# A nanobody against an ACT domain-containing protein from Phycisphaerae

The binder covers a patch of this ACT domain-containing protein made up of a helix face, nearby strand residues and the surrounding loops. All structures and effects on binding described here are computed by a model, not measured.

Target: MFNIDTCTVYNFHLPDHPGVLLAFANRLRTADIPLKALWAQGKSKVDARIRCIPERDPQFRDFAQSAELELNEEIVVYITAIDSGGEFHKLLERIASANININEMQAVNFGGETGWMIWTDEEQIEPLIESIR

Starting nanobody: DVQLVESGGGLVQPGGSLRLSCAASGDVSSIDITGWYRQAPGKQRELVATIFKNGETGYADSVKGRFTISRDNAKNTVYLQMNSLRPEDTAVYYCNAITMGGEDPFVMYWGQGTLVTVSS

This is the structural model for those sequences.
């Protein structure tokens, strides 16, 4: 059985330099700002793209404003299911049957539960949710 | 606090050159990284060039070989020399500074931006 929700992924850029991510993480710890997820991707030798999902969006937005981060927001469809072996195939069958294009997908399994995060065009978010329901 | 003021933007023909300046004031000794970002209409702000406290520099692939970042410590000013300008370089250019020491371990400061228009 799929559990379906949406979440906001916040992205911003930092210089790709030793110690910058640590300084950022120290600022989060000092401000007691927990994250659900964080991705760091080197875009060039000098630029890193940081994506994160905070536990509490308003707290993170206030922090980002005080730290003067230039945030961009993405809405992502977040799907979970108990890992029994066939769920990924069923998920893909439903998405394909609804003729929905996936721009990006990530999957992570923790403790027997698998989470999928799906990026699609904004107008396809509701059709995507309905296809999985 | 750190304040940043950009200057040097304007209208230039393709193939032309401009030099942007970013003058820093306030707690300038605390700055660890200075950078230039740009934002074209309808696009996200992107990093163009950086200069670190130790003098090391870096460039986005789209500008490497055409743009040069430099620093005058006596004037607390960072420059962006932009050569061989193209219409796709048209954007508002922002100076950014990052401090990583002190009471807050990570702070960004932004200038108000200077417009560069490369006519097509």
């Amino acid at each position: 059985m799929f559990n379906i929700d949406t979440c906001t992924v916040y992205n911003f850029h930092l210089p790709d330099h030793p110690g910058v991510l640590l300084a950022f993480a120290n600022r989060l710890r000092t401000a007691d700002i927990p994250l659900k997820a964080l991705w760091a991707q080197g875009k060039s030798k000098v630029d890193a793209r940081i994506r994160c999902i905070p536990e509490r969006d308003p707290q993170f937005r206030d922090f980002a404003q005080s730290a003067e981060l230039e945030l961009n927001e993405e809405i992502v469809v977040y799907i979970t299911a108990i890992d029994s072996g066939g769920e990924f195939h069923k998920l893909l069958e439903r998405i394909a049957s609804a003729n929905i294009n996936i721009n990006e997908m990530q999957a992570v399994n923790f403790g027997g539960e698998t989470g999928w995060m799906i990026w699609t065009d904004e107008e396809q978010i509701e059709p995507l949710i309905e296809s999985i329901r | 606090d750190v304040q940043l003021v950009e200057s040097g933007g304007g209208l230039v023909q393709p193939g032309g050159s401009l030099r942007l300046s970013c003058a820093a004031s306030g707690d300038v000794s605390s700055i660890d990284i200075t950078g230039w970002y740009r934002q074209a209409p309808g696009k996200q702000r992107e990093l163009v060039a950086t200069i670190f406290k130790n003098g090391e520099t870096g460039y986005a692939d789209s500008v490497k070989g055409r743009f040069t970042i430099s620093r005058d410590n006596a004037k607390n000013t960072v420059y962006l020399q932009m050569n061989s300008l193209r219409p796709e370089d048209t954007a508002v250019y922002y100076c950014n500074a990052i401090t990583m020491g002190g009471e807050d371990p990570f702070v960004m400061y932004w200038g108000q931006g200077t417009l560069v228009t490369v006519s097509s």

Numbering is sequential along each chain, with no antibody scheme applied. Each mutant is built from the current lead, initially the starting nanobody, and compared with it.

## CDR3 and the target helix

The mutant p.Phe106Met underperforms in silico. Binder Phe106 lies against target Leu14, Ala23, Phe24 and Arg27, and forms a backbone hydrogen bond to Arg27. With methionine the model cannot place the nanobody reliably, suggesting that the starting interface depends on the ring's broad, rigid surface.

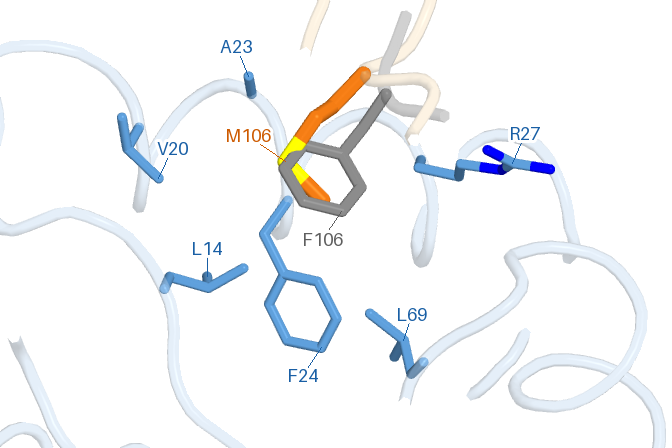
Binder p.Phe106Met near target Leu14, Ala23, Phe24 and Arg27, with the old side chain gray, the new one orange and target residues blue. In every panel, a dashed line is a polar contact in that particular model; the text counts only contacts that most of the models share.

With p.Phe106Gly, the nanobody is less likely to bind, by the model. No dependable pose emerges, probably because glycine leaves the hydrophobic patch uncovered and loosens the loop.

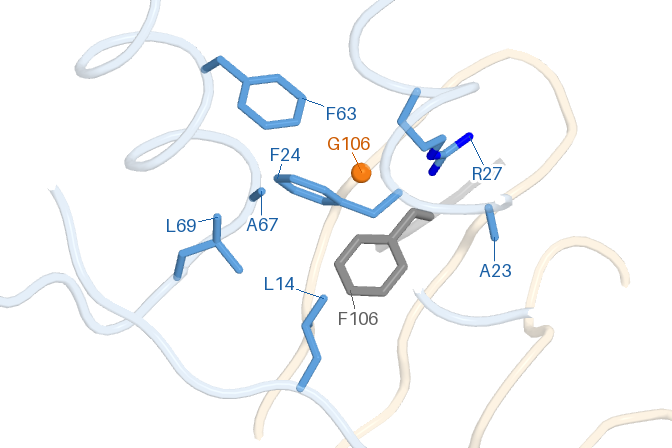
Binder p.Phe106Gly near target Leu14, Phe24, Arg27 and Leu69.

The substitution p.Asp104Tyr also underperforms in silico. Binder Asp104 rests against target Arg27, whereas the tyrosine mutant has no settled placement. A large ring may fit poorly here, but the contacts do not establish a cause. The starting design remains the current lead.

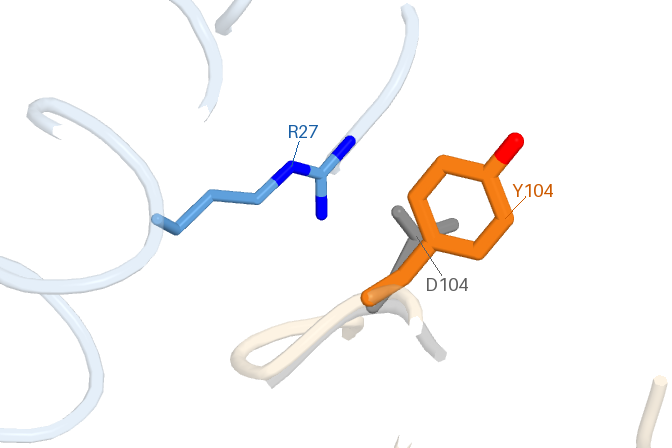
Binder p.Asp104Tyr beside target Arg27.

## CDR2, CDR3 and the loops beside the helix

Together, p.Phe52Ala and p.Glu103Pro outperform the starting design in silico, and this mutant becomes the current lead. Binder Phe52 leans on target His17, which alanine only grazes, while neither residue at 103 makes lasting target contact. Binder Ile33 now reaches His17, and binder Thr50 meets target Val46. Removing the ring may let CDR2 settle closer, or proline may stiffen CDR3; their contributions cannot be separated.

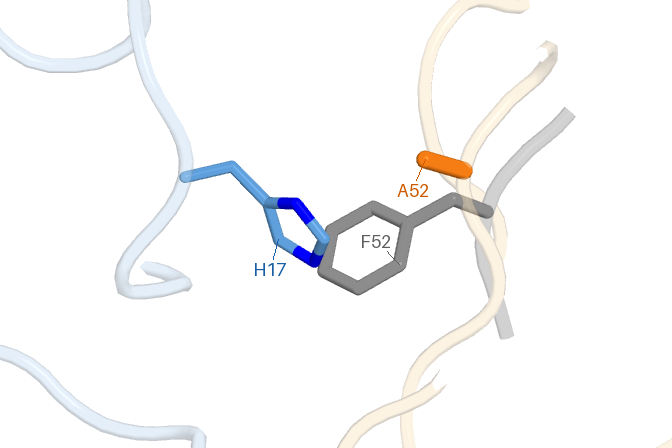
Binder p.Phe52Ala beside target His17.

Combining p.Glu56Asp, p.Phe106Gly and p.Val107Thr makes binding far less likely, by the model. Binder Glu56 and Val107 only brush target His17 and Arg27, respectively, and the mutant's pose is uncertain. Glycine at 106, already unfavorable alone, is the likeliest cause.

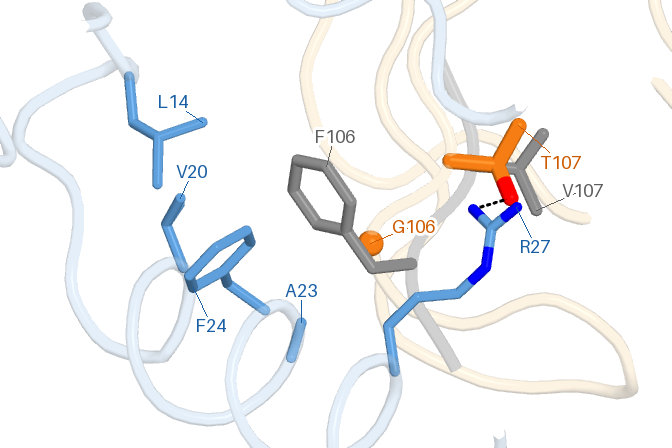
Binder p.Phe106Gly and p.Val107Thr near target Ala23, Phe24 and Arg27.

The mutant carrying p.Ala52Ile, p.Tyr59Trp, p.Asp104Glu and p.Phe106Tyr underperforms by a wide margin in silico. Of the replaced residues, only Phe106 has substantial target contact in the current lead. Tyrosine could force a hydroxyl into its nonpolar surroundings, though no trustworthy pose is available to show this.

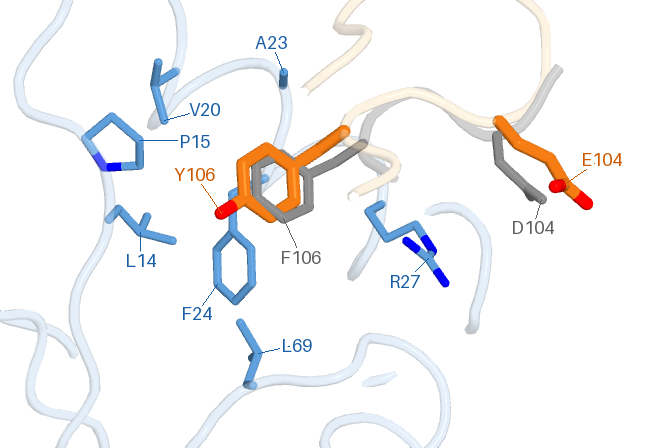
Binder p.Phe106Tyr and p.Asp104Glu near target Leu14, Phe24 and Arg27.

With p.Asp104Phe, p.Phe106Tyr and p.Val107His, the nanobody is again far less likely to bind, by the model. All of the original residues border target Arg27, and their larger replacements yield no reliable complex. Crowding along the helix is one possible explanation.

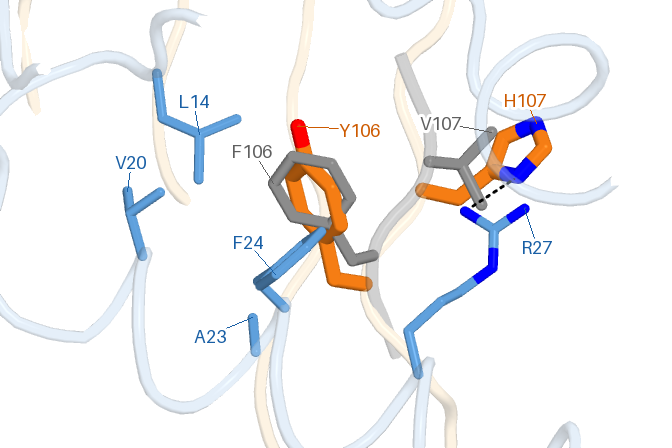
Binder p.Phe106Tyr and p.Val107His near target Ala23, Phe24 and Arg27.

The combination of p.Thr50Pro, p.Tyr59Phe and p.Asp104Leu performs about as well as the current lead in silico and is not kept. Proline preserves the contact with target Val46, and binder Phe59 stays peripheral. Binder Leu104 lies more fully against target Arg27, while binder Arg45 and Phe106 gain contacts with target Glu70 and Leu69, respectively. A negative charge at 104 therefore seems dispensable in this setting.

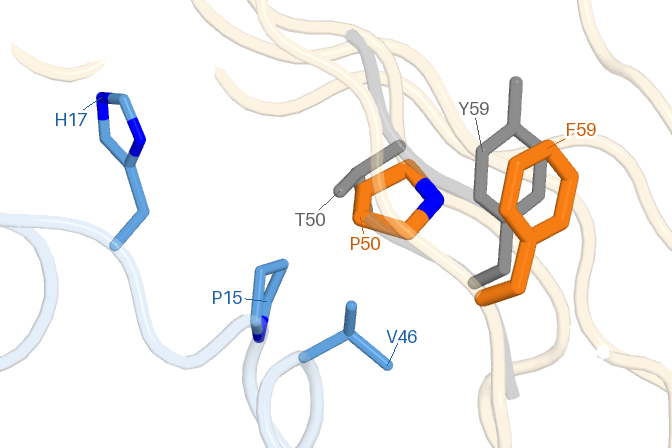
Binder p.Thr50Pro and p.Tyr59Phe near target Pro15, His17 and Val46.

A mutant with p.Tyr59Gln, p.Asp104Arg, p.Pro105Arg and p.Phe106Trp heavily underperforms in silico. It gives up binder Pro105, which sits against target Asn26 and Arg27, and its placement is unresolved. The new arginines may repel Arg27, and tryptophan may be too large for the space Phe106 occupies.

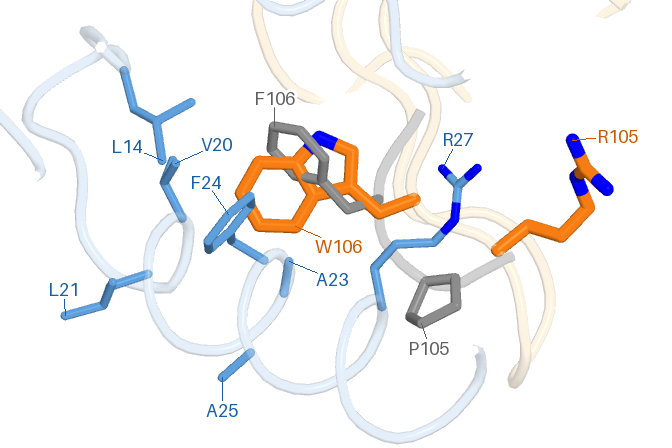
Binder p.Phe106Trp and p.Pro105Arg, overlaid on the earlier design's pose near target Ala23, Phe24 and Arg27.

## CDR2 and the target loops around His17 and Val46

On its own, p.Thr50Phe outperforms the current lead in silico and replaces it. Threonine reaches only target Val46, whereas the ring spans target Pro15, His17, Lys45 and Val46, apparently filling the space between these loops. Binder Glu56 also gains a hydrogen bond to His17 and contact with both His17 and Lys45.

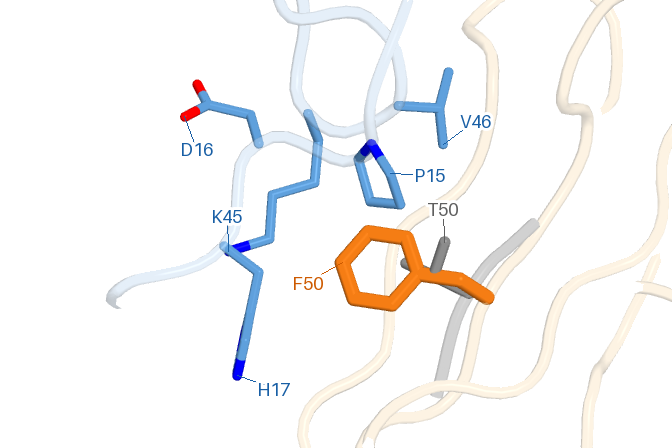
Binder p.Thr50Phe among target Pro15, His17, Lys45 and Val46.

Making p.Phe50Tyr and p.Glu56Thr together leaves the nanobody less likely to bind, by the model. Tyrosine keeps the contacts with target Pro15, His17 and Val46 but loses Lys45. Threonine still touches His17, yet lacks glutamate's hydrogen bond to it and its salt bridge with Lys45. The lost polar contacts or the added hydroxyl at 50 could be responsible.

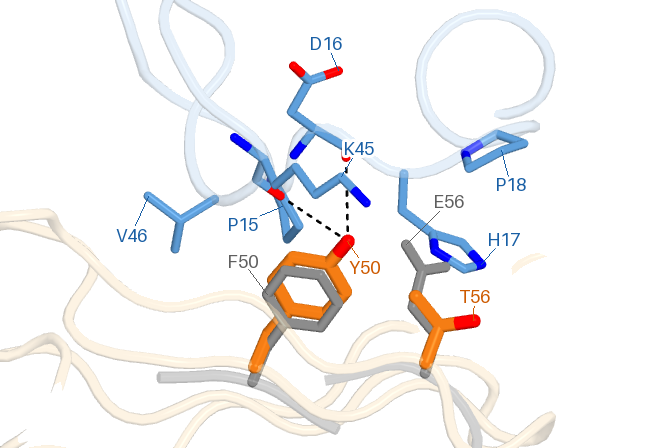
Binder p.Phe50Tyr and p.Glu56Thr near target Pro15, His17, Lys45 and Val46.

## The CDR2 and CDR3 surfaces together

The set p.Phe50Asp, p.Ala52Lys, p.Phe106Ile and p.Val107Gly drastically underperforms in silico, with no credible pose. It removes the rings covering target Pro15 and Phe24 and puts charges near target His17, so several causes are plausible.

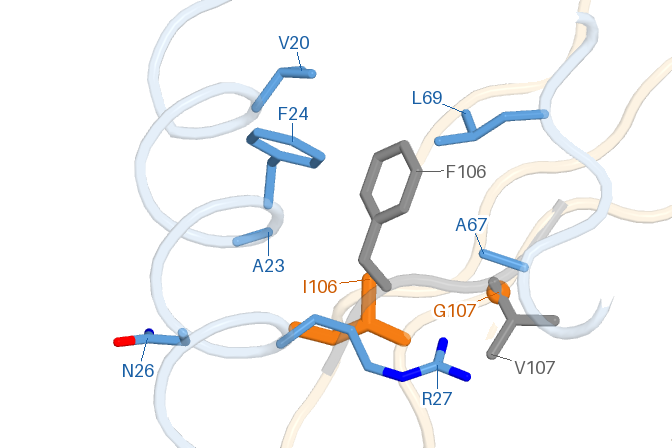
Binder p.Phe106Ile and p.Val107Gly, overlaid on the earlier design's pose near target Phe24, Arg27 and Leu69.

By the model, p.Asn54Leu, p.Pro105Ser, p.Phe106Pro and p.Val107Leu together make binding much less likely. Binder Asn54 and Val107 are marginal contacts, but Pro105 and Phe106 lie along the target helix. Shifting the proline may distort CDR3 and disrupt its backbone hydrogen bond to target Arg27, although the pose is too uncertain to tell.

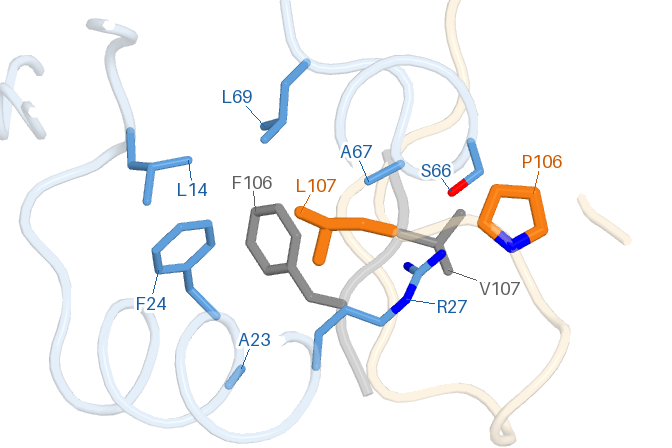
Binder p.Phe106Pro and p.Val107Leu, overlaid on the earlier design's pose near target Phe24, Arg27 and Leu69.

The single substitution p.Met100Leu roughly matches the current lead in silico and is not adopted here. Both side chains cover target Val20 and Ala23, suggesting that either hydrophobic shape serves. Binder Pro105 loses its packing against target Arg27, with no evident cost.

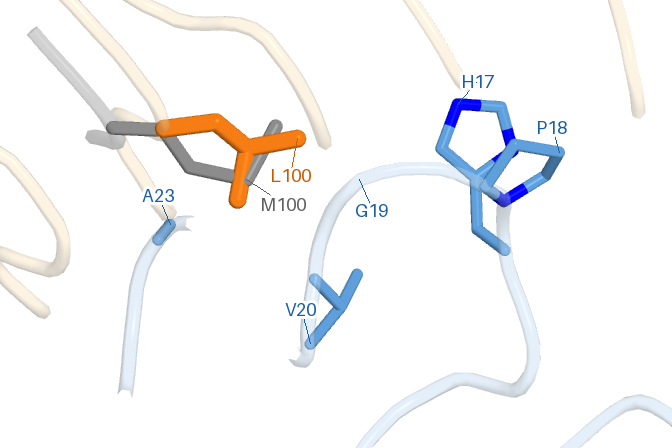
Binder p.Met100Leu near target Val20 and Ala23.

The mutant combining p.Gly58Ala, p.Ile98Met, p.Met100Leu and p.Met108Gln is more likely to bind, by the model, and becomes the current lead. Binder Ala58 rests on target Val46, which glycine only skims, while Met98 and Leu100 preserve their predecessors' contacts. Binder Met108 touches target Leu69 and bonds backbone to backbone with Ala67; glutamine instead hydrogen bonds to the backbone of Ala67 and Glu68.

Elsewhere, binder Phe50 gains target Asp16 and binder Phe106 gains target Phe63, while Phe50 and Glu56 both let go of target Lys45, salt bridge included. Since leucine at 100 is neutral alone, the gain probably involves the other substitutions, though none is isolated.

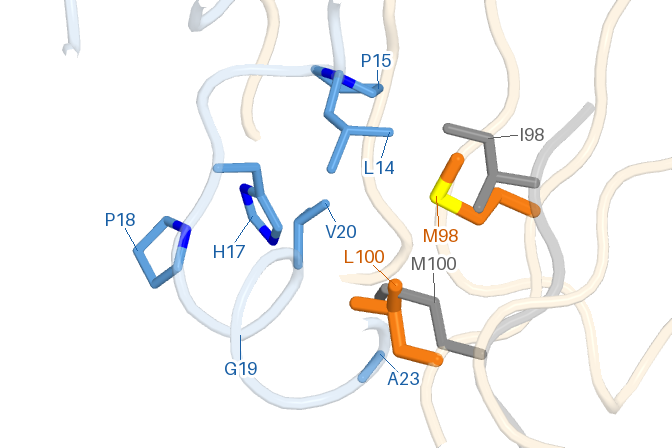
Binder p.Met100Leu and p.Ile98Met near target Pro15, Val20 and Ala23.

## CDR3 around target Phe24 and Arg27

In this background, p.Phe106Met is on a par with the current lead in silico and is not retained. Methionine keeps target Leu14, Ala23, Phe24, Arg27 and Leu69, along with the backbone hydrogen bond, but loses Phe63 and Ala67. Binder Trp110 also stops leaning on target Glu68. The same substitution is unfavorable in the starting design, so the contacts gained since then may have reduced reliance on the ring.

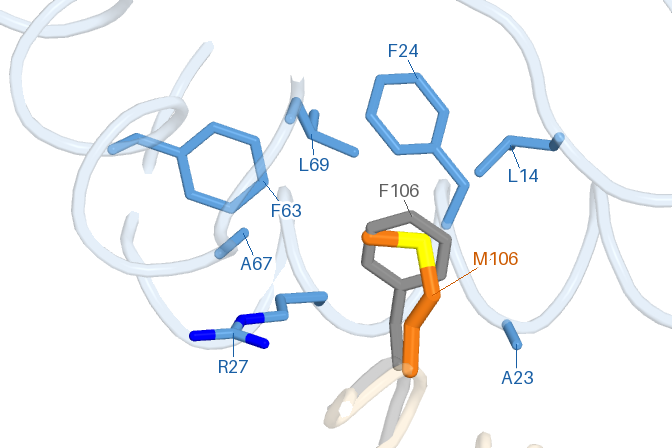
Binder p.Phe106Met among target Leu14, Phe24, Arg27, Phe63 and Leu69.

Together, p.Thr99Ile, p.Phe106Met and p.Val107Ala outperform the current lead in silico and are all kept. Position 99 makes no lasting target contact before or after, and position 107 still only grazes target Arg27. Methionine covers target Leu14, Ala23, Phe24 and Arg27 but loses Phe63, Ala67, Leu69 and the backbone hydrogen bond. Binder Trp110 loses its packing against target Glu68, while binder Asp104 gains a salt bridge with Arg27. As methionine alone is neutral, the substitutions at 99 and 107 may help by reshaping the loop.

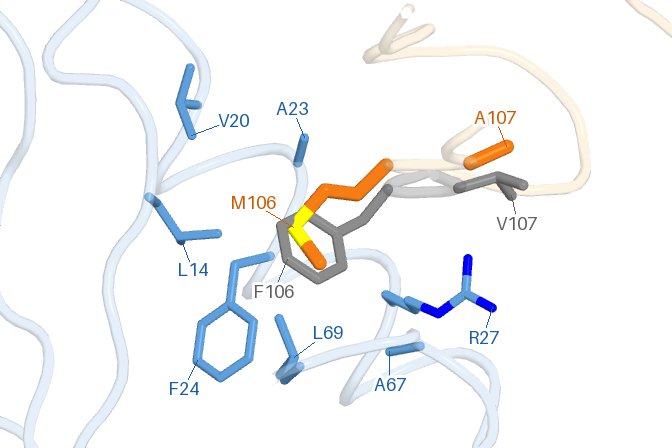
Binder p.Phe106Met and p.Val107Ala near target Leu14, Ala23, Phe24 and Arg27.

## The whole interface

This last mutant is the best design overall. It far outperforms the starting nanobody in silico, and its predicted interface is confident.

Final nanobody: DVQLVESGGGLVQPGGSLRLSCAASGDVSSIDITGWYRQAPGKQRELVAFIAKNGETAYADSVKGRFTISRDNAKNTVYLQMNSLRPEDTAVYYCNAMILGGPDPMAQYWGQGTLVTVSS

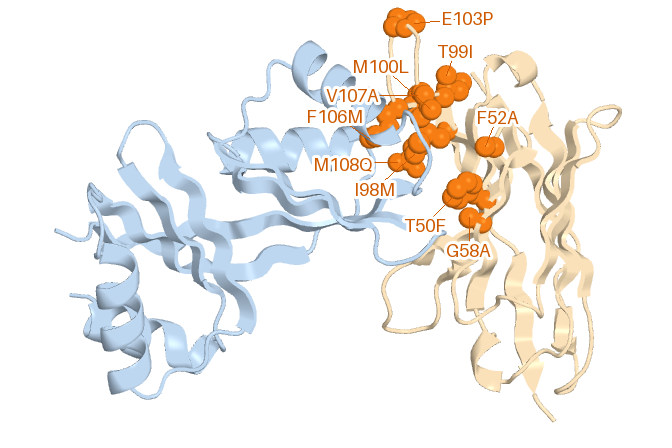
The final complex, with the target pale blue, the binder pale orange and side chains that differ from the start shown as orange spheres.

Against target Leu14, Ala23 and Phe24, the predictions favor a sizeable nonpolar side chain at binder position 106: phenylalanine, or methionine once the surrounding interface has changed. Leucine or methionine at 100 covers target Val20 and Ala23. Binder Pro105 and Asp104 meet target Arg27, although the charge at 104 appears optional.

At the target loops around Pro15, His17 and Val46, the predictions favor phenylalanine at binder position 50, the clearest gain from a single substitution. It is accompanied by hydrophobic residues at 33, 47 and 98, small alanines at 52 and 58, and Glu56 hydrogen bonding to His17. The target stretch from Ala67 to Asn72 takes hydrogen bonds from binder Gln44, Arg45, Gln108 and Trp110.

The predictions argue against glycine at binder position 106 and tyrosine at 104. They also disfavor tyrosine, tryptophan, isoleucine or proline at 106, replacement of Pro105, and arginines facing target Arg27, though these appear only in combined mutants and cannot be blamed individually.